Q: What chemical problem does this site on a bacterial penicillin-binding protein transpeptidase domain pose for a nanobody?

A: It mixes greasy helix surfaces with lysines, arginines and strand backbone, so a binder must cover hydrophobic patches without stranding polar groups. The structures and binding effects here are all computed, and no binder has been made or tested.

Q: Numbering runs sequentially along each chain.

The target is MNLNKMVRTSADNFWLEGDIRISAKEQIDFLKKVYNEEYNFKEDYYKILKDLMVEEKNSEYTLSGKTGWAQRINPQIGWHVGYVETAKDTWFFACNLDIRQNSDAEYRKEIVLMYLKELNIIE

The starting nanobody is EVKLVESGGGLVQPGGSLRLSCAASGSIILFVLMGWYRQTPGKQRDLVADIIDDDDINYGDSVKGRFTISRDNTKNTVYLQMNSLKPEDTAVYYCYGQGLAFDDYWGQGTQVTVSS

The two are predicted to dock like this:
Amino acid sequence: MNLNKMVRTSADNFWLEGDIRISAKEQIDFLKKVYNEEYNFKEDYYKILKDLMVEEKNSEYTLSGKTGWAQRINPQIGWHVGYVETAKDTWFFACNLDIRQNSDAEYRKEIVLMYLKELNIIE
Amino acid sequence: EVKLVESGGGLVQPGGSLRLSCAASGSIILFVLMGWYRQTPGKQRDLVADIIDDDDINYGDSVKGRFTISRDNTKNTVYLQMNSLKPEDTAVYYCYGQGLAFDDYWGQGTQVTVSS
Repeated sequence: MNLNKMVRTSADNFWLEGDIRISAKEQIDFLKKVYNEEYNFKEDYYKILKDLMVEEKNSEYTLSGKTGWAQRINPQIGWHVGYVETAKDTWFFACNLDIRQNSDAEYRKEIVLMYLKELNIIE
Repeated sequence: EVKLVESGGGLVQPGGSLRLSCAASGSIILFVLMGWYRQTPGKQRDLVADIIDDDDINYGDSVKGRFTISRDNTKNTVYLQMNSLKPEDTAVYYCYGQGLAFDDYWGQGTQVTVSS
């Protein structure tokens, strides 16, 4: 798994064969604005979306996110985009990995947890 | 289930204008990017325009200066204003939405025909 290669995207016409149109940074920037309710969505919409995104909650942190799988490009790319809230801070992430066999998709969540532990954001 | 539903297609004379709309319905979803593609028979879909927000918009070369994309987040809707239409703009226009983690959706398409 290669977490250092978070983004294989371009805003150009790469789309024709299932290209990735938005970068990890663009997803993080968009998600930060949603988290801070900086768009003109209704307040109820923000609450419902945030509640739907919760993946794991315990006494140490709340992990929220969305996993995905860009299957129309080669190699296929698995994504996990979200944020983790601790008592101290909120950290945003957009992580990806190549999916070369179906079992690789399981690691979309595992790789984020591994990085959060390596960075001492969670235990 | 999320559905993208296009409207506003039709027949128009060269030099005319049309405004396409595409609304998301069904389950709550947040699109990072919304846009429009078009396709003629036997060819691949071509980007017409896409938008993240007012500061991040892309246009295909053949439509720059003639088409304007915009987005209304309160209605989860994307629009395409098409001015100075040419016969070459004749195509099926597809709405496109890409959610977080590259969760993408396509509309069923709406026909635009530019003919005298």

Take D50N/Y96D/F102M. Binder Asp50 pairs with target Arg21, Tyr96 has no steady contact, and Phe102 lies against target Ile20, Ile22, Gln27, Ala70 and Trp79. Does this candidate match, exceed or fall short of the start?

A: It exceeds it in predicted binding and becomes the reference. The Arg21 salt bridge passes from CDR2 to Asp96 in CDR3, while Met102 keeps Ile20, Ala70 and Trp79. Flexible methionine may fit more easily, but no swap can be credited alone.

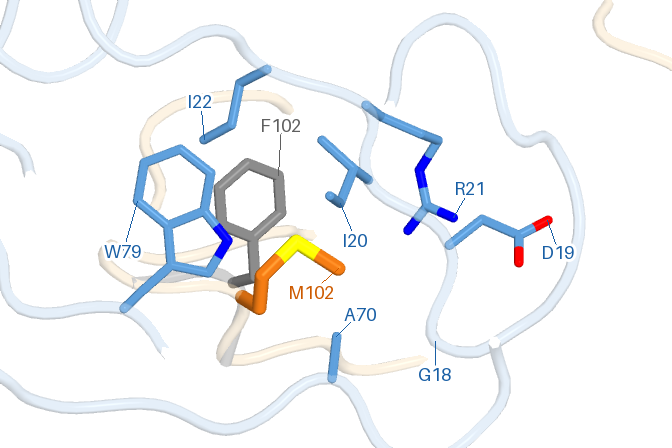
F102M near target Ile20, Ala70 and Trp79, with the old side chain gray, the new orange and target residues blue. The close-ups each come from a single predicted structure, whose polar contacts are dashed; the text counts only contacts that most of the models share.

Q: In CDR3, Asp103 only grazes target Lys66. Is D103R an upgrade or a downgrade?

A: A sideways move in the prediction, so the reference stands. Arg103 hydrogen-bonds to the target's Thr67 backbone, perhaps offsetting packing lost by binder Leu100 and Met102.

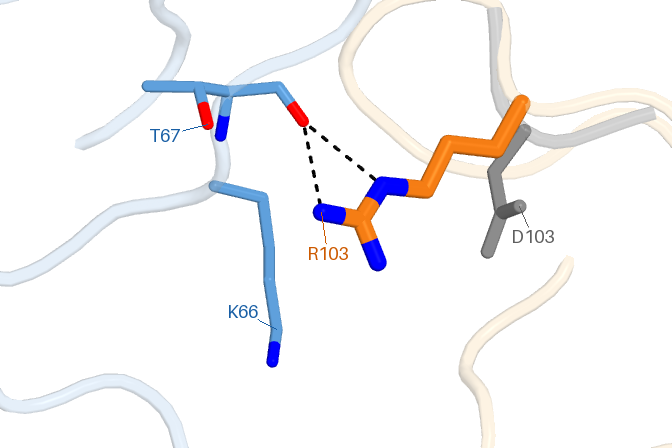
D103R beside target Lys66 and Thr67.

Q: Ile28 in CDR1 rests on target Tyr45 and Ile48. Which way does affinity move with I28L?

A: Modelled affinity stays about level, and Ile28 remains. Leucine keeps those partners and adds target Leu49, suggesting that either greasy shape suits this helix.

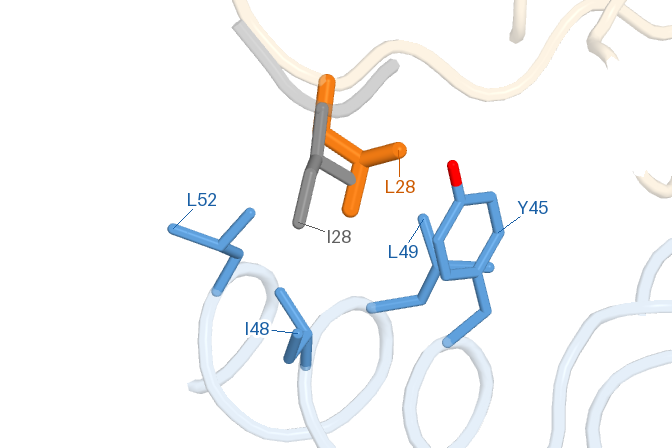
I28L with target Tyr45, Ile48 and Leu49.

Q: Binder Asp53 bonds to target Lys33 and Tyr39, Leu100 contacts target Leu31 and Met53, and Asp103 brushes Lys66. Does D53V/L100E/D103G reduce affinity?

A: Yes, sharply in the prediction, and the candidate is dropped. No reliable binding arrangement emerges. Removing a salt bridge and putting charge on a greasy patch are both plausible causes.

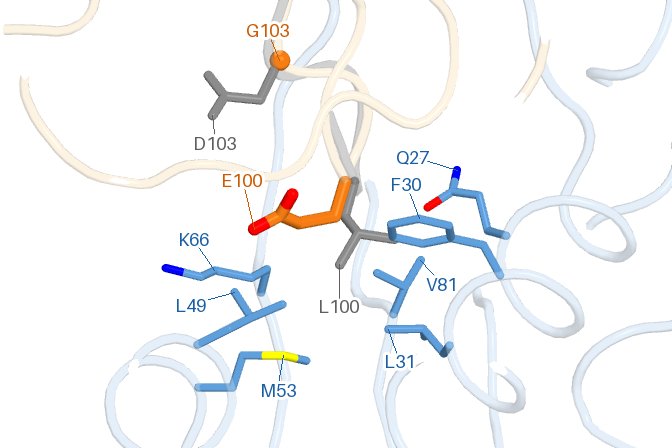
L100E and D103G with target Leu31, Met53 and Lys66.

Q: Does F31S/D56T/L100Y improve binding, or is it a liability? Binder Phe31 skims target Phe30, Asp56 sits near the like-charged target Glu26, and Leu100 is as before.

A: It is a severe predicted liability and is discarded. The complex is too uncertain to read contacts from. Tyrosine may be too bulky at 100, though the other swaps could be responsible.

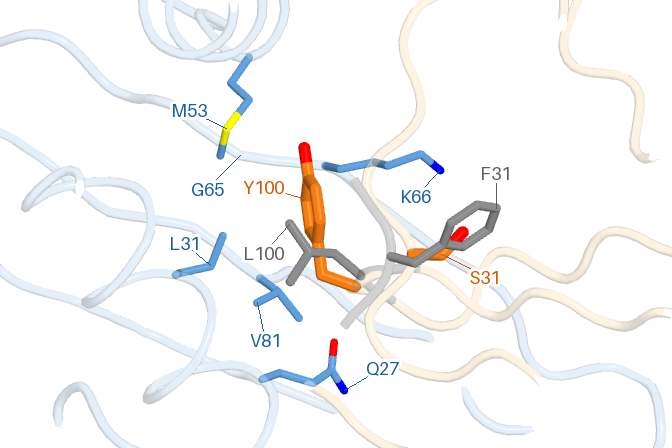
L100Y and F31S, with target Gln27, Leu31 and Met53.

Q: Leu33 in CDR1 leans on target Arg21 and Ile22. Tell me what L33F does to affinity.

A: It leaves computed affinity much the same, so Leu33 stays. The ring keeps only Ile22. CDR3 packs more widely while hydrogen bonds disappear elsewhere, apparently an even trade.

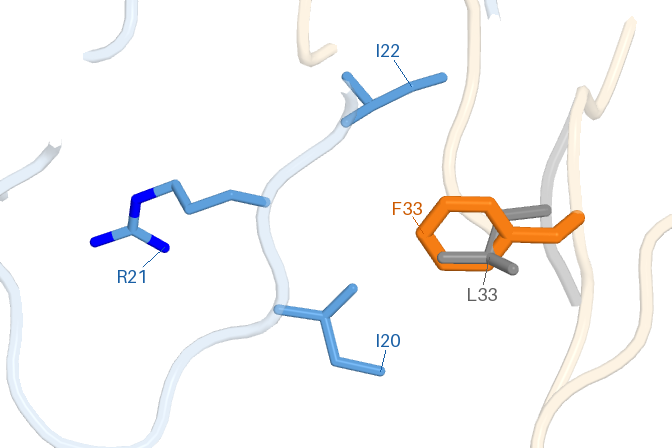
L33F beside target Arg21 and Ile22.

Q: The backbones of binder Ile29 and Ala101 hydrogen-bond to target Tyr45 and Gln27 respectively, and Ala101 also touches Lys66 and Thr67. How does I29V/A101G compare with the reference?

A: It exceeds it in predicted binding and takes its place. Both backbone bonds survive the smaller side chains. Glycine may let CDR3 settle against the target strand, but its effect isn't separated from valine's.

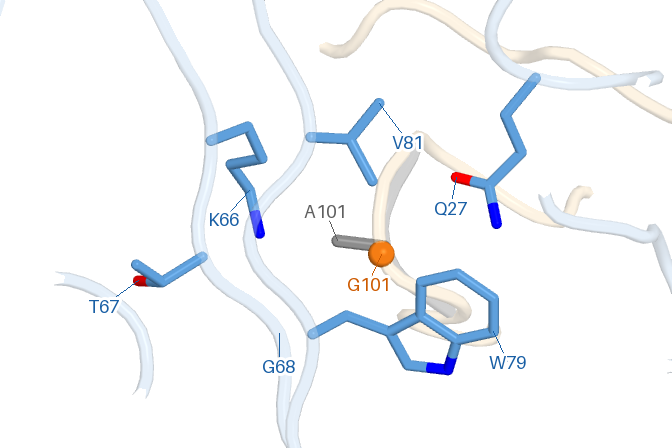
A101G near target Gln27, Lys66 and Thr67.

Q: Val32 in CDR1 sits against target Ile22 and Phe30. Is V32L an upgrade or a downgrade?

A: A large predicted downgrade, so valine stays. Leucine keeps the same partners, but binder Ile52 loses target Glu26 and Phe30, and Asp53 loses its hydrogen bond to target Tyr39. In this setting, the extra bulk may displace CDR2.

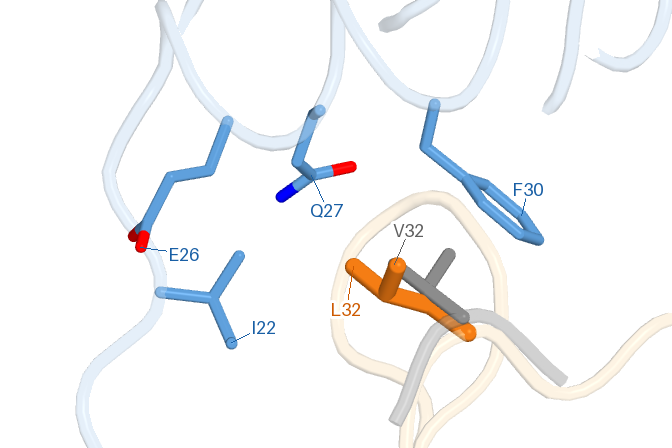
V32L with target Ile22 and Phe30.

Q: Gly99 in CDR3 has only glancing contact with target Ile22 and Gln27. Where does G99S take affinity?

A: Upward in the prediction, making this the reference. Serine also brushes target Lys66, and binder Leu100 regains target Leu31. With so little direct contact, serine may act by steadying the loop.

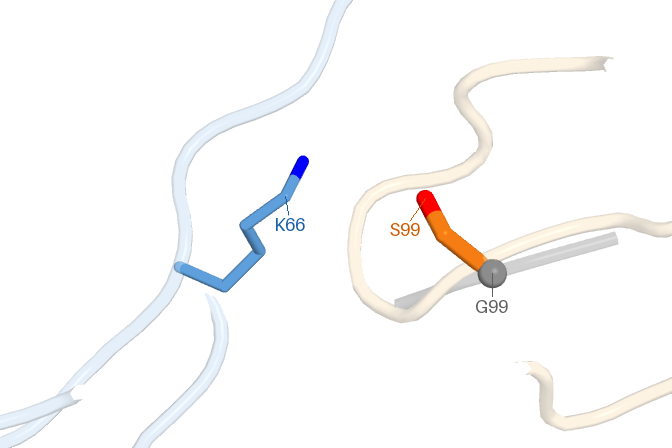
G99S beside target Lys66.

Q: Ile52 in CDR2 lies on target Glu26 and Phe30. Does I52L reduce affinity?

A: Yes, modelled affinity falls steeply, and Ile52 is kept. Leucine holds Glu26 but loses Phe30, and CDR1 packing thins too. Isoleucine's branching close to the backbone probably fits this spot better.

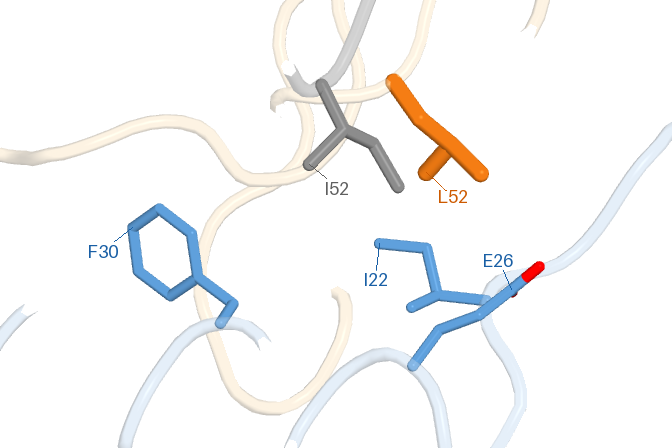
I52L with target Glu26 and Phe30.

Q: In CDR2, Asn50 grazes target Ile20, Asp53 bonds to Lys33 and Tyr39, and Asp56 is near Glu26. Does N50D/D53S/D56N help or hurt?

A: It hurts predicted binding badly and is set aside. Asp50 pairs with target Arg21, and Asn56 hydrogen-bonds to Arg21 and Glu26, but Ser53 holds nothing steadily and binder Ile52 leaves target Phe30. Those losses seem to outweigh the new bonds.

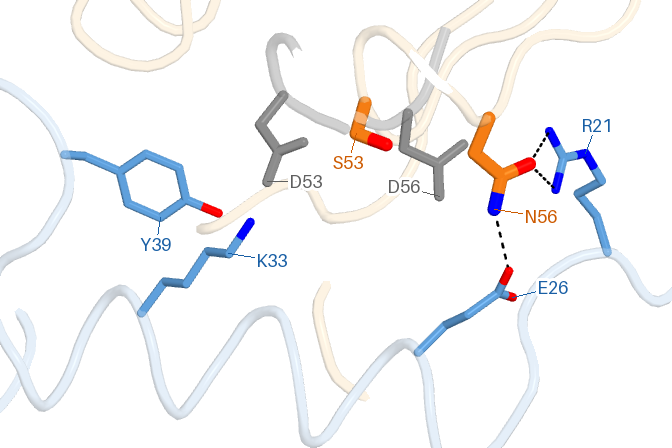
D56N and D53S with target Arg21, Glu26, Lys33 and Tyr39.

Q: Binder Ile28 now contacts target Tyr45 and Leu52, while Gly101 makes backbone hydrogen bonds to target Gln27 and Trp69. What does I28T/G101D do?

A: It greatly lowers computed affinity, so the reference holds. The binder shifts, Thr28 loses its packing, Asp101 loses those bonds, and binder Asp103 loses a salt bridge to target Lys66. Polarity at 28 or crowding at 101 could each be to blame.

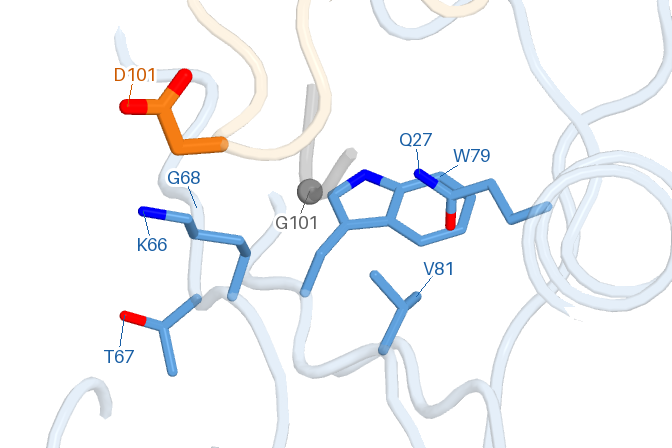
G101D near target Gln27, Lys66, Thr67 and Gly68.

Q: Binder Asn50 hardly reaches target Ile20. Does N50H retain, exceed or fall short of the reference's binding?

A: It falls short in the prediction and isn't kept. Histidine does pack against Ile20, but binder Arg45 ends up near target Arg72, and their repulsion may cost more.

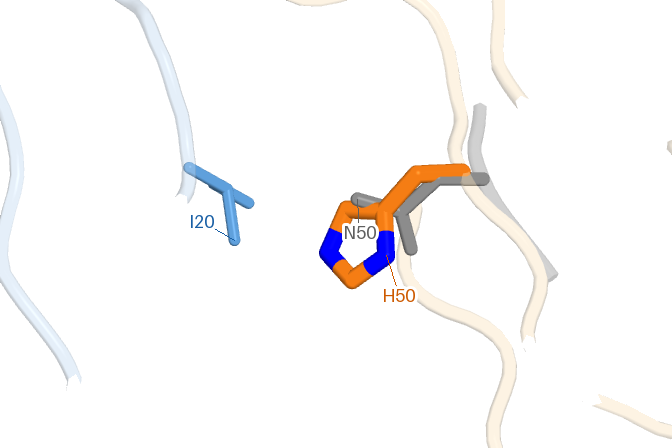
N50H beside target Ile20.

Q: Phe31 in CDR1 only skims target Phe30. Is F31V an upgrade or a downgrade?

A: A predicted downgrade, so Phe31 remains. Valine skims the same residue, and the contacts don't explain the drop.

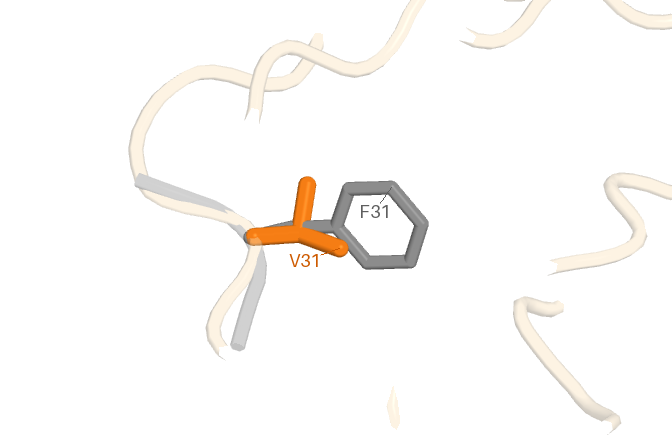
F31V, with no target residue close enough to draw.

Q: Leu30 in CDR1 nestles among target Phe30, Val34 and Leu49. Which way does L30Y move affinity?

A: Far downward in the model, and leucine stays. Tyrosine keeps Leu49 but trades Phe30 and Val34 for target Phe41 and Tyr45, while CDR2 loses contacts. The ring is probably too large for leucine's place.

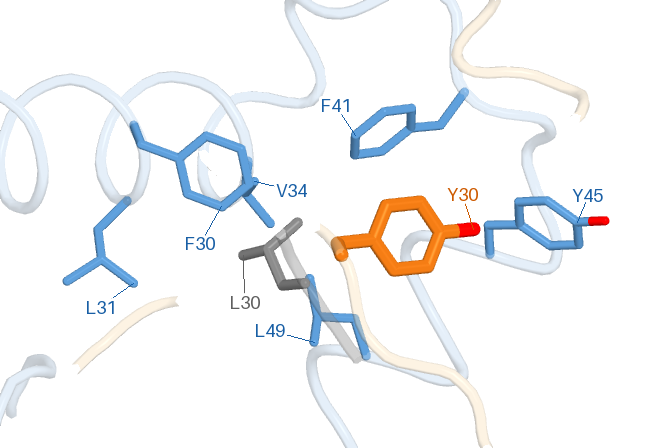
L30Y among target Phe30, Val34, Phe41, Tyr45 and Leu49.

Q: Gln98 in CDR3 hydrogen-bonds to the backbone of target Ile20. Does Q98G reduce affinity?

A: Yes, by a wide predicted margin, so it is rejected. Glycine makes no steady contact, and binder Asp104 loses its salt bridge to target Arg72. A second glycine may leave the loop too loose.

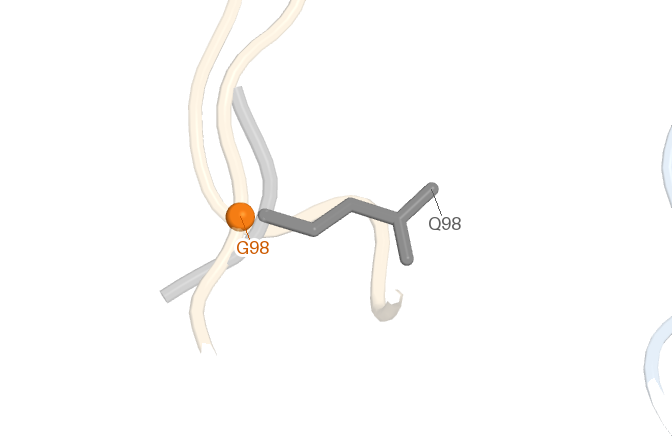
Q98G, with the old binder laid onto the new pose and no target residue close enough to draw.

Q: Binder Val32 still contacts target Ile22 and Phe30. With Ser99 present, is V32L an improvement or a liability?

A: It improves predicted binding and becomes the reference. Leucine adds target Gln27, and binder Tyr37 and Asp96 engage target Arg72. Only Ser99 distinguishes this from the earlier V32L candidate, so CDR3's shape may decide whether leucine fits.

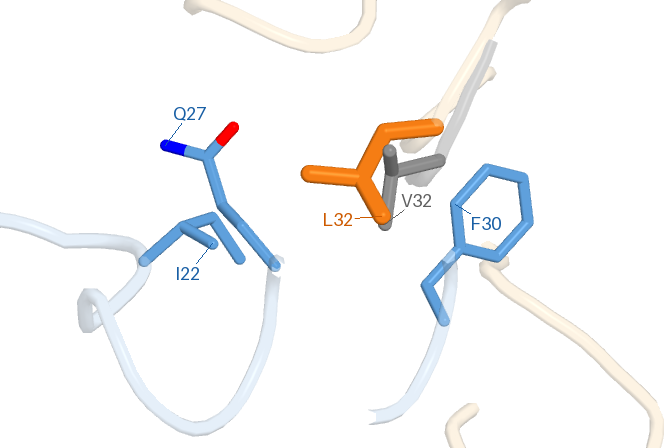
V32L with target Ile22, Gln27 and Phe30.

Q: Which design is best overall?

A: That one, carrying I29V/V32L/D50N/Y96D/G99S/A101G/F102M. It is predicted to bind far better than the start, with a confidently modelled interface.

Its sequence is EVKLVESGGGLVQPGGSLRLSCAASGSIVLFLLMGWYRQTPGKQRDLVANIIDDDDINYGDSVKGRFTISRDNTKNTVYLQMNSLKPEDTAVYYCDGQSLGMDDYWGQGTQVTVSS

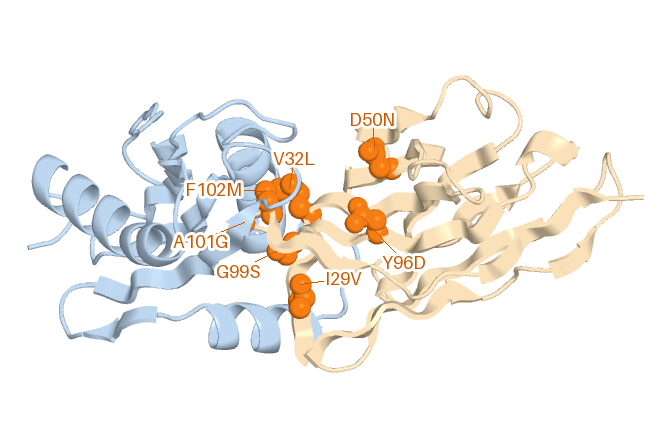
The final complex, target pale blue and binder pale orange, with side chains changed from the start as orange spheres.

Q: What does this target want from a binder?

A: The predictions favor closely fitted aliphatic side chains. Against the helices, that means isoleucine or leucine at binder position 28, leucine at 30 and 100, and isoleucine at 52. Leucine at 32 is favored only alongside Ser99. Met102 covers target Ala70 and Trp79, while Gly101 bonds through its backbone.

Around that core, the favored design pairs aspartates with target cations: 53 with Lys33, 96 and 104 with Arg72, and 103 with Lys66, although an earlier reference tolerates arginine there.

The predictions argue against rings at 30 or 50, leucine at 52, and trimming Phe31 or Gln98. Polar replacements at 28, 100 or 101 and removal of Asp53 also look risky, though they appear only in combined swaps.